Target, a bacterial DUF4440 domain-containing protein: MTIAMLRSLAACGLLWMAAAASSSAIAQASPPATPVPAARASDVSSLDAIMAAVYDVISGPKGRKRDWNRLRSLFVPGARLIAVHTGKDGVNTARVMSVEDYIQAAGPFLEGEGFFERETHRVIDRYGDIVQVFSTYESRHAASDEKPFQRGINSFQLMYDGHRWWVVTIYWQGERPDRPIPRRYGG

Starting minibinder: MDEEEKRFYKAAKEIMDYLEKVIEKGKDKPKSDLKFEQLIFKLNYYSNLKPEFFEFWDIISNTENYSSKELYEKGKEFIEKHEEFKEFFKELK

Computed backbone of the complex, before any changes:
Amino acid sequence: MTIAMLRSLAACGLLWMAAAASSSAIAQASPPATPVPAARASDVSSLDAIMAAVYDVISGPKGRKRDWNRLRSLFVPGARLIAVHTGKDGVNTARVMSVEDYIQAAGPFLEGEGFFERETHRVIDRYGDIVQVFSTYESRHAASDEKPFQRGINSFQLMYDGHRWWVVTIYWQGERPDRPIPRRYGG
Amino acid sequence: MDEEEKRFYKAAKEIMDYLEKVIEKGKDKPKSDLKFEQLIFKLNYYSNLKPEFFEFWDIISNTENYSSKELYEKGKEFIEKHEEFKEFFKELK
């Protein structure tokens, strides 16, 4: 078992420990949490709306501050944003972030470079009130750029709580020249 | 050289300059360094362009195993072994 697999098992181990001590962990793991800001009703009224809101909120020209409260409002408390990277030796690593970690790490880049991300293709699986989406994205520094500077796949997990849609997790991997996005995902 | 490749090399130089700066100040814990994390995040957006860009990013982002000084030396070694990196780092002066 590699160090990278051990880190993945550590994340799965947290779930395993939570499951093994779930009643105790739930009672003990309820520290004061930062309230989720109120969402715009139009952002969270449908699956299409919340997907569009995620892409829209991170997009903007160079120098424009993003509405980070809008981003916060889309995610359940404890949501994760996870970047997956493949090293030269083929070993994957996962950079696991809270919503706040993402804002701190990504904010200067998104605002300093100009960043527009849009969905070009999606594949949906739904059961009841839970949905997963493989959402193919393109990123540009200016909306008018003819070519994106990168593509990739955002894997969304979402839920409907009876009143609104929520993002539970997004994890993603960027396209590599030697591993193009397959045709079934819009490649 | 296209614009996105230039953006990668500029971001890579920013990281190397930052590492040099923090080493000179005696700071040797790249883990939990928010500025370093932001620079690594920025570099990653361009690392998909070429396999060697991914390789550089993978080396320079290994904060679990290496100090700032070690990352700096590994980055320098990589740059010296790759002609395009050497040329671009000369041109950015």

All structures and shifts in binding here are predictions, not measurements.

## Design 1: position 54

F to Y at position 54, in the binder's third helix, scores about level with the starting sequence, which remains the incumbent. The phenylalanine only grazes target T86, whereas tyrosine rests against target H85 and T86 and hydrogen bonds to the T86 backbone. The pose shifts, and the added contacts bring no evident benefit.

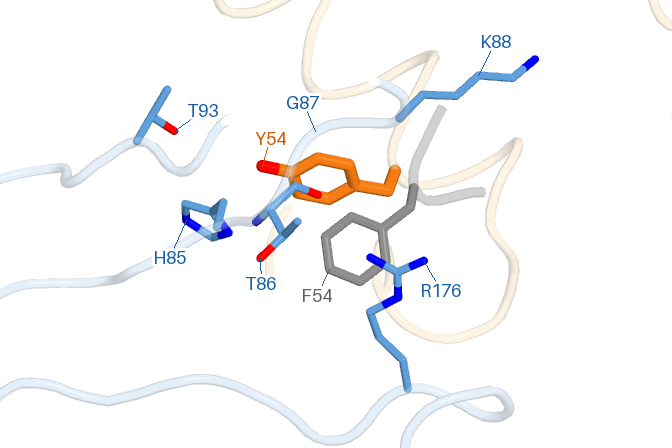
F to Y at position 54, with the old side chain gray, the new one orange and target residues, including H85 and T86, blue. The close-ups each come from a single predicted structure, whose polar contacts are dashed; the text follows the consensus of the predictions, so the two can differ.

## Design 2: position 4

E to N at position 4, in the first helix, scores above the incumbent and is carried forward. Asparagine stays against target F149 but lacks the glutamate's hydrogen bond to target H141. As the binder resettles, its R7 loses a salt bridge and its Y46 a hydrogen bond, both to target E113. These losses do not explain the improvement.

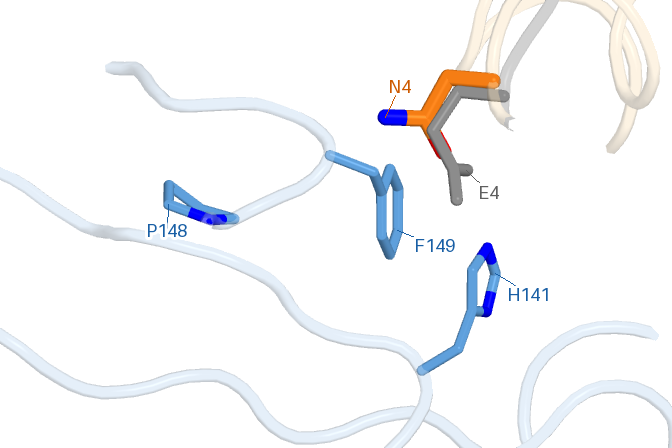
E to N at position 4, with target H141, P148 and F149.

## Design 3: position 58

With D to E at position 58, in the third helix, the design roughly ties the incumbent and is set aside. Aspartate brushes target G87 and K88, and the longer glutamate settles against G87. Extra reach with the same charge seems to matter little.

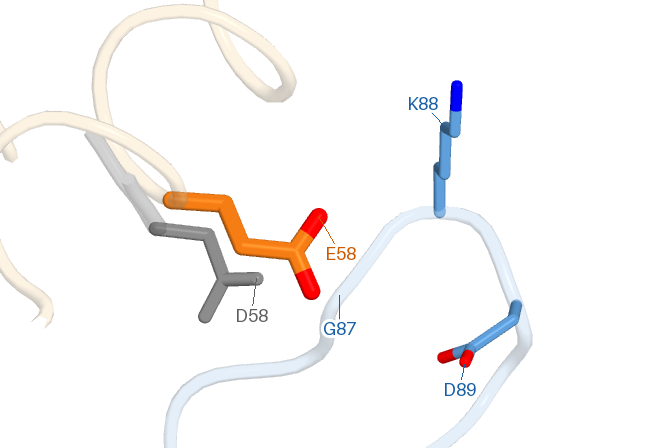
D to E at position 58, with target G87, K88 and D89.

## Design 4: position 38

Q to F at position 38, in the second helix, scores far below the incumbent. Glutamine hydrogen bonds to the backbone of target Q104 and lies against A105 and P108 in the same target helix. Phenylalanine cannot form that bond and may be too bulky, though the variant cannot be placed reliably enough to tell.

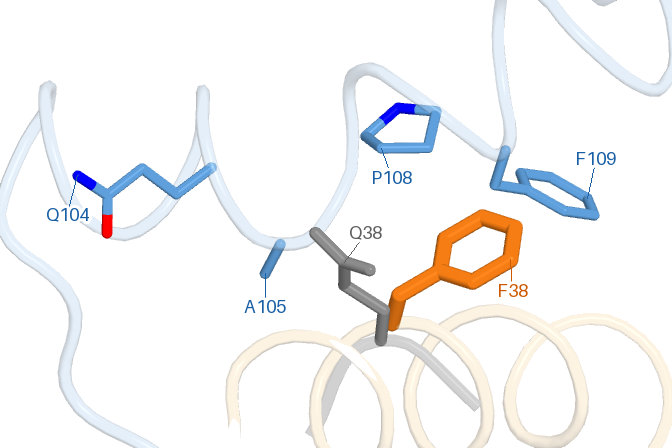
Q to F at position 38, with target Q104, A105 and P108.

## Design 5: position 55

Changing E to Q at position 55, in the third helix, gives a design that scores below the incumbent. Glutamate lies alongside target K88 and forms a salt bridge with it, while glutamine makes no lasting target contact. The pose moves and binder D58 meets that lysine instead. Since the two side chains are similar in shape, the lost charge is the likely cause.

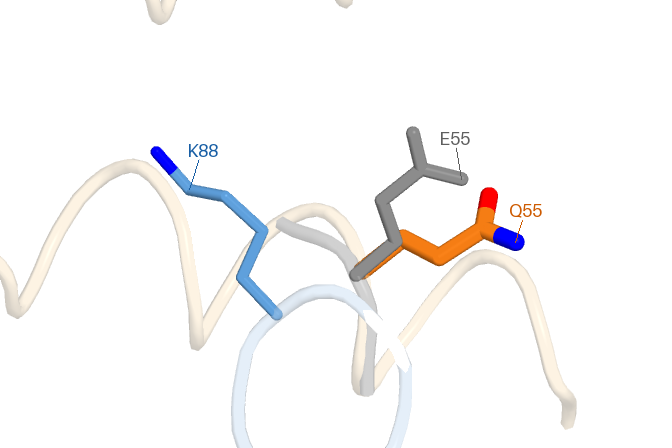
E to Q at position 55, with target K88.

## Design 6: position 57

W to F at position 57, in the third helix, scores above the incumbent and is kept. Both rings sit against target H85, and binder F41 now also reaches target F109. The smaller ring may let the surrounding interface fit more comfortably.

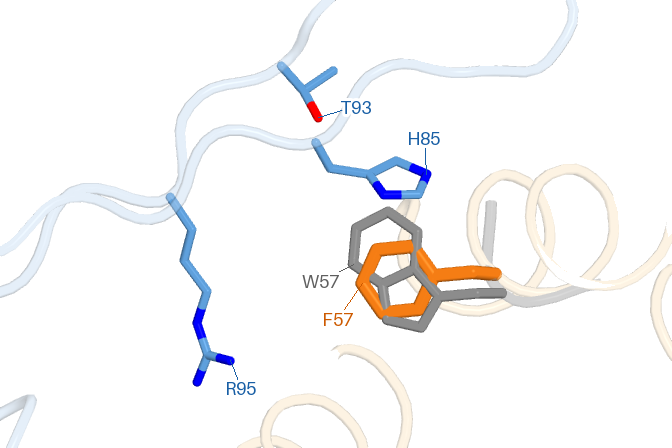
W to F at position 57, with target H85, T93 and R95.

## Design 7: position 41

The design with F to L at position 41, in the second helix, scores far below the incumbent. Phenylalanine spans a hydrophobic patch of target M97, Y102, A105, A106 and F109, of which leucine reaches only the alanines. In the altered pose, binder N48 hydrogen bonds to the backbone of target E175, and binder E55 no longer rests on target K88. Leucine probably leaves the patch underfilled.

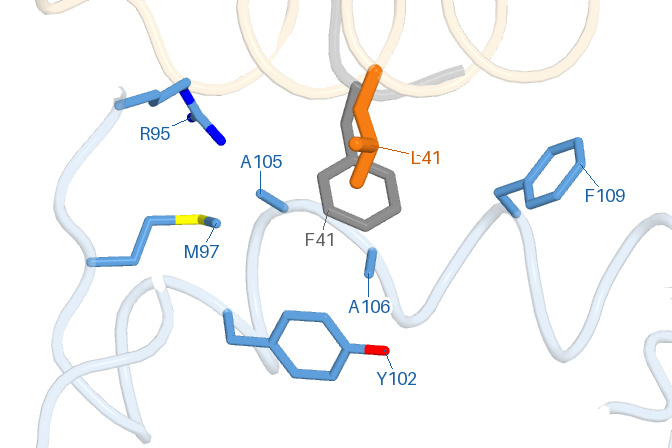
F to L at position 41, with target M97, Y102, A105, A106 and F109.

## Design 8: position 48

N to D at position 48, in the second helix, scores far below the incumbent. Either residue lies against target R176, and the backbone of binder Y45 gains a hydrogen bond to target Q150, so the contacts do not account for the drop. One possibility is the cost of partly burying a charge that forms no salt bridge.

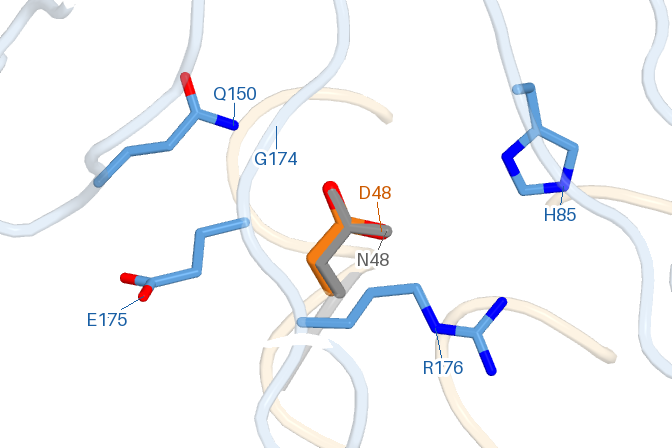
N to D at position 48, with target Q150, E175 and R176.

## Design 9: position 44

With N to I at position 44, in the second helix, the design scores far below the incumbent. The incumbent's asparagine only skims target A83 and H85, and isoleucine skims H85 alone. However, the pose shifts: binder F41 leaves target F109, binder N48 leaves target R176, and the salt bridge to target E113 passes from binder K42 to R7. A branched, nonpolar residue here may disturb how the helix seats.

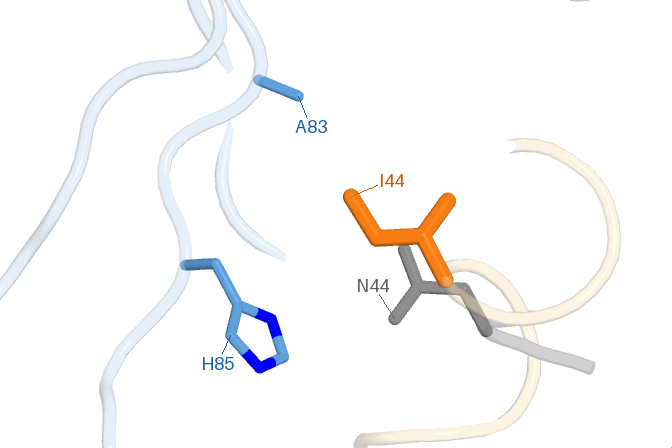
N to I at position 44, with target A83 and H85.

## Design 10: position 41

F to I at position 41 scores far below the incumbent. Of the patch covered by the ring, isoleucine retains only target A105. The binder repositions, bringing its E37 against target A105 and its N48 against target E175, with a hydrogen bond to that residue's backbone. As with leucine, hydrophobicity without the ring's breadth appears insufficient.

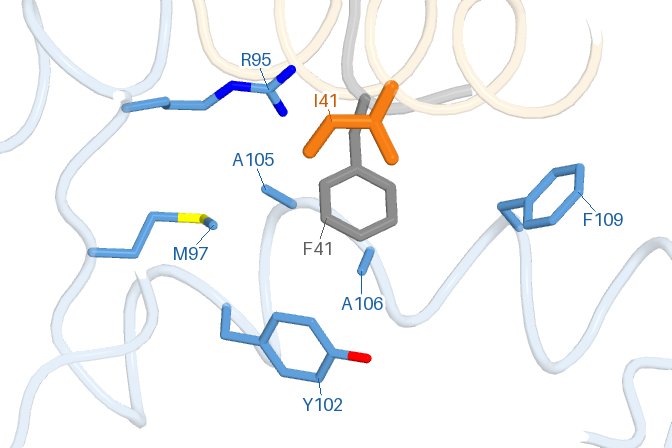
F to I at position 41, with target M97, Y102, A105 and F109.

## Design 11: position 57

Changing F to M at position 57 yields a design scoring far below the incumbent. Methionine keeps the contact with target H85. Elsewhere, binder N48 moves from target R176 to E175, and binder R7 forms a salt bridge with target E113. A flexible chain may support the histidine less well than a flat ring does.

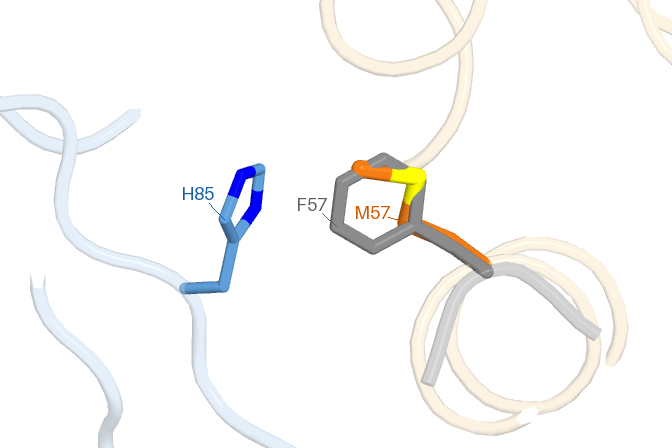
F to M at position 57, with target H85.

## Design 12: position 42

K to M at position 42, in the second helix, scores far below the incumbent. Methionine preserves the lysine's nonpolar contact with target F109 but cannot form its salt bridge to target E113. Binder R7 pairs with that glutamate instead, and binder N4 and N48 gain hydrogen bonds to target H141 and the E175 backbone, respectively. These do not compensate, suggesting that the charge matters at this particular position.

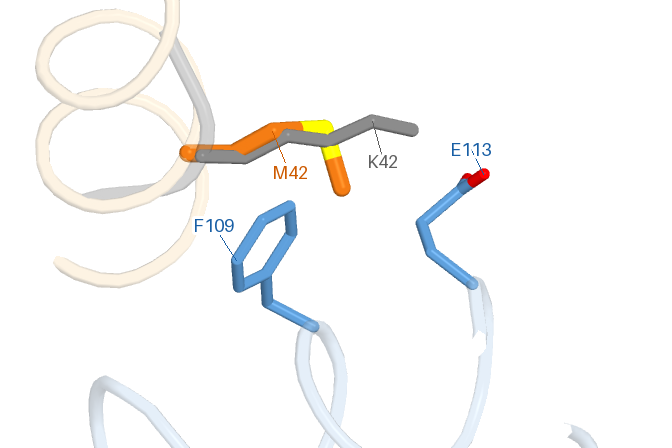
K to M at position 42, with target F109 and E113.

## Design 13: position 46

The design carrying Y to T at position 46, in the second helix, scores far below the incumbent. Tyrosine nestles against target F109 and F149 and hydrogen bonds to target H141. Threonine is probably too short to do both jobs, but the modelled complex is too uncertain to show its contacts.

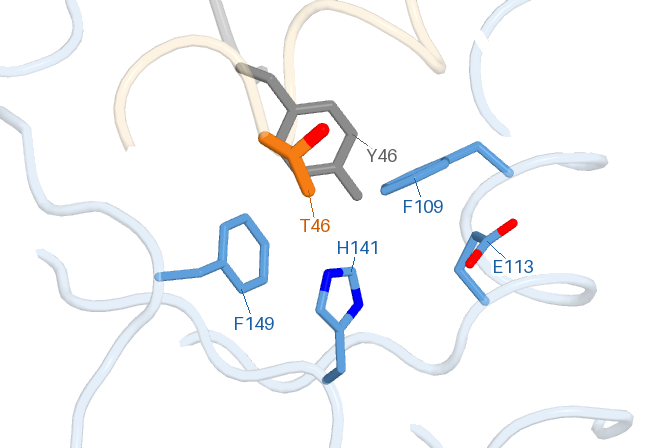
Y to T at position 46, with target F109, H141 and F149.

## Design 14: position 57

F to L at position 57 scores far below the incumbent. Leucine still meets target H85. Binder R7 gains a salt bridge to target E113 and binder D58 reaches target G87, while binder N48 loses target R176, as it does with methionine at 57. Together, the variants suggest a preference for a compact aromatic ring.

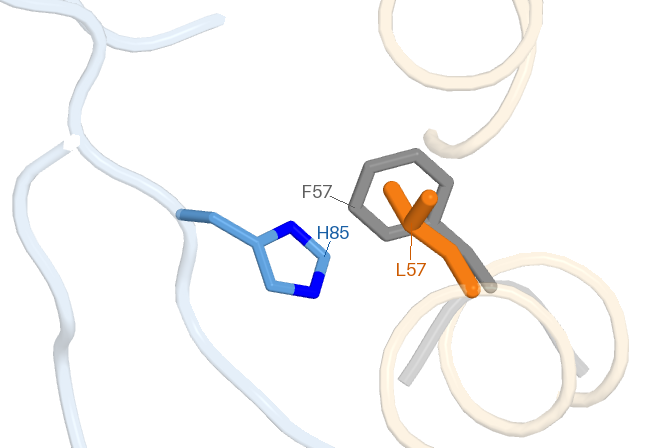
F to L at position 57, with target H85.

## Design 15: position 45

With Y to Q at position 45, in the second helix, the design scores far above the incumbent and replaces it. Tyrosine presses against target F109, F115, F149 and Q150, while glutamine keeps F109 and hydrogen bonds to Q150. The backbone of binder F54 also gains a hydrogen bond to target H85 and binder D58 meets target G87, although binder F41 loses target M97. A slimmer polar partner for the target's glutamine may let the binder seat better.

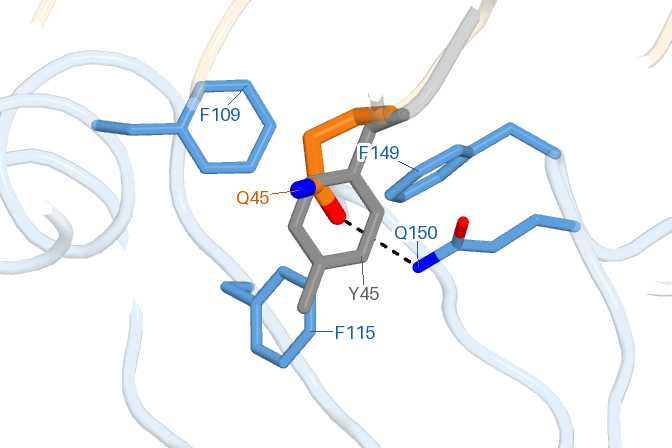
Y to Q at position 45, with target F109, F115, F149 and Q150.

## Design 16: position 41

F to L at position 41, now alongside binder Q45, scores far below the incumbent. Leucine holds target A105, A106 and F109 but loses Y102. The hydrogen bond from binder F54 to target H85 also disappears, while binder R7 and N48 gain contacts with target E113 and E175, respectively. Every replacement tried here loses target Y102, which suggests that the ring's reach matters.

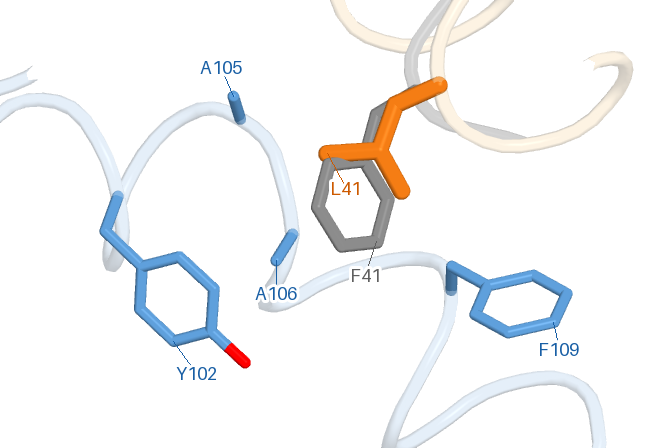
F to L at position 41, with target Y102, A105, A106 and F109.

## Design 17: position 34

L to S at position 34, in the second helix, scores about the same as the incumbent and is not kept. Both residues touch target Q104, so this contact does not seem to need a large hydrophobic side chain.

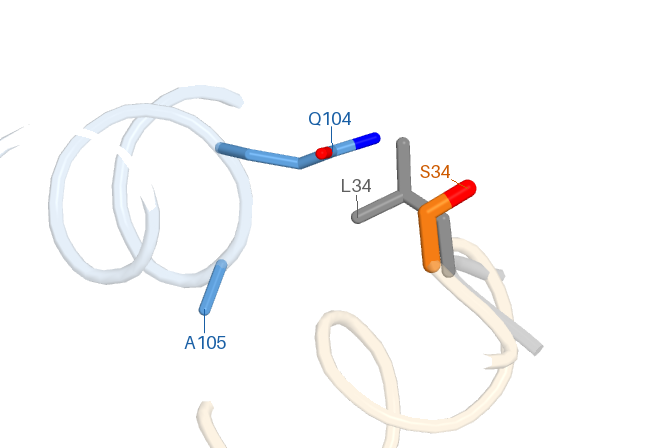
L to S at position 34, with target Q104 and A105.

## What the predictions favor

Design 15 is the best overall and scores far above the start, with a confidently predicted interface. It combines E to N at position 4, W to F at position 57 and Y to Q at position 45.

Final sequence: MDENEKRFYKAAKEIMDYLEKVIEKGKDKPKSDLKFEQLIFKLNQYSNLKPEFFEFFDIISNTENYSSKELYEKGKEFIEKHEEFKEFFKELK

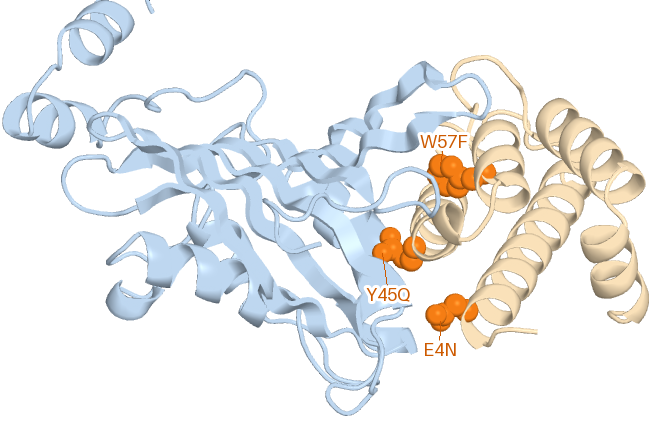
The final complex, with the target pale blue, the binder pale orange and side chains that differ from the start as orange spheres.

The binder's second helix carries most of the modelled interface. There the predictions favor aromatic rings on the target's hydrophobic surface: F41 against target Y102, A105, A106 and F109, and Y46 against target F109 and F149, with a hydrogen bond to H141. Around these rings they favor matched polar partners: binder Q38 for the backbone of target Q104, binder K42 for target E113, and binder Q45 for target Q150.

In the third helix, they favor phenylalanine at 57 against target H85 and an acidic residue at 55 for target K88. Asparagine is preferred to the alternatives tried at binder positions 4, 44 and 48, while positions 34, 54 and 58 tolerate the changes tried.

For predicted binding, the changes to avoid are aliphatic residues at binder positions 41 or 57, a short side chain at 46, a bulky ring at 38, isoleucine at 44, aspartate at 48, and loss of charge at 42 or 55.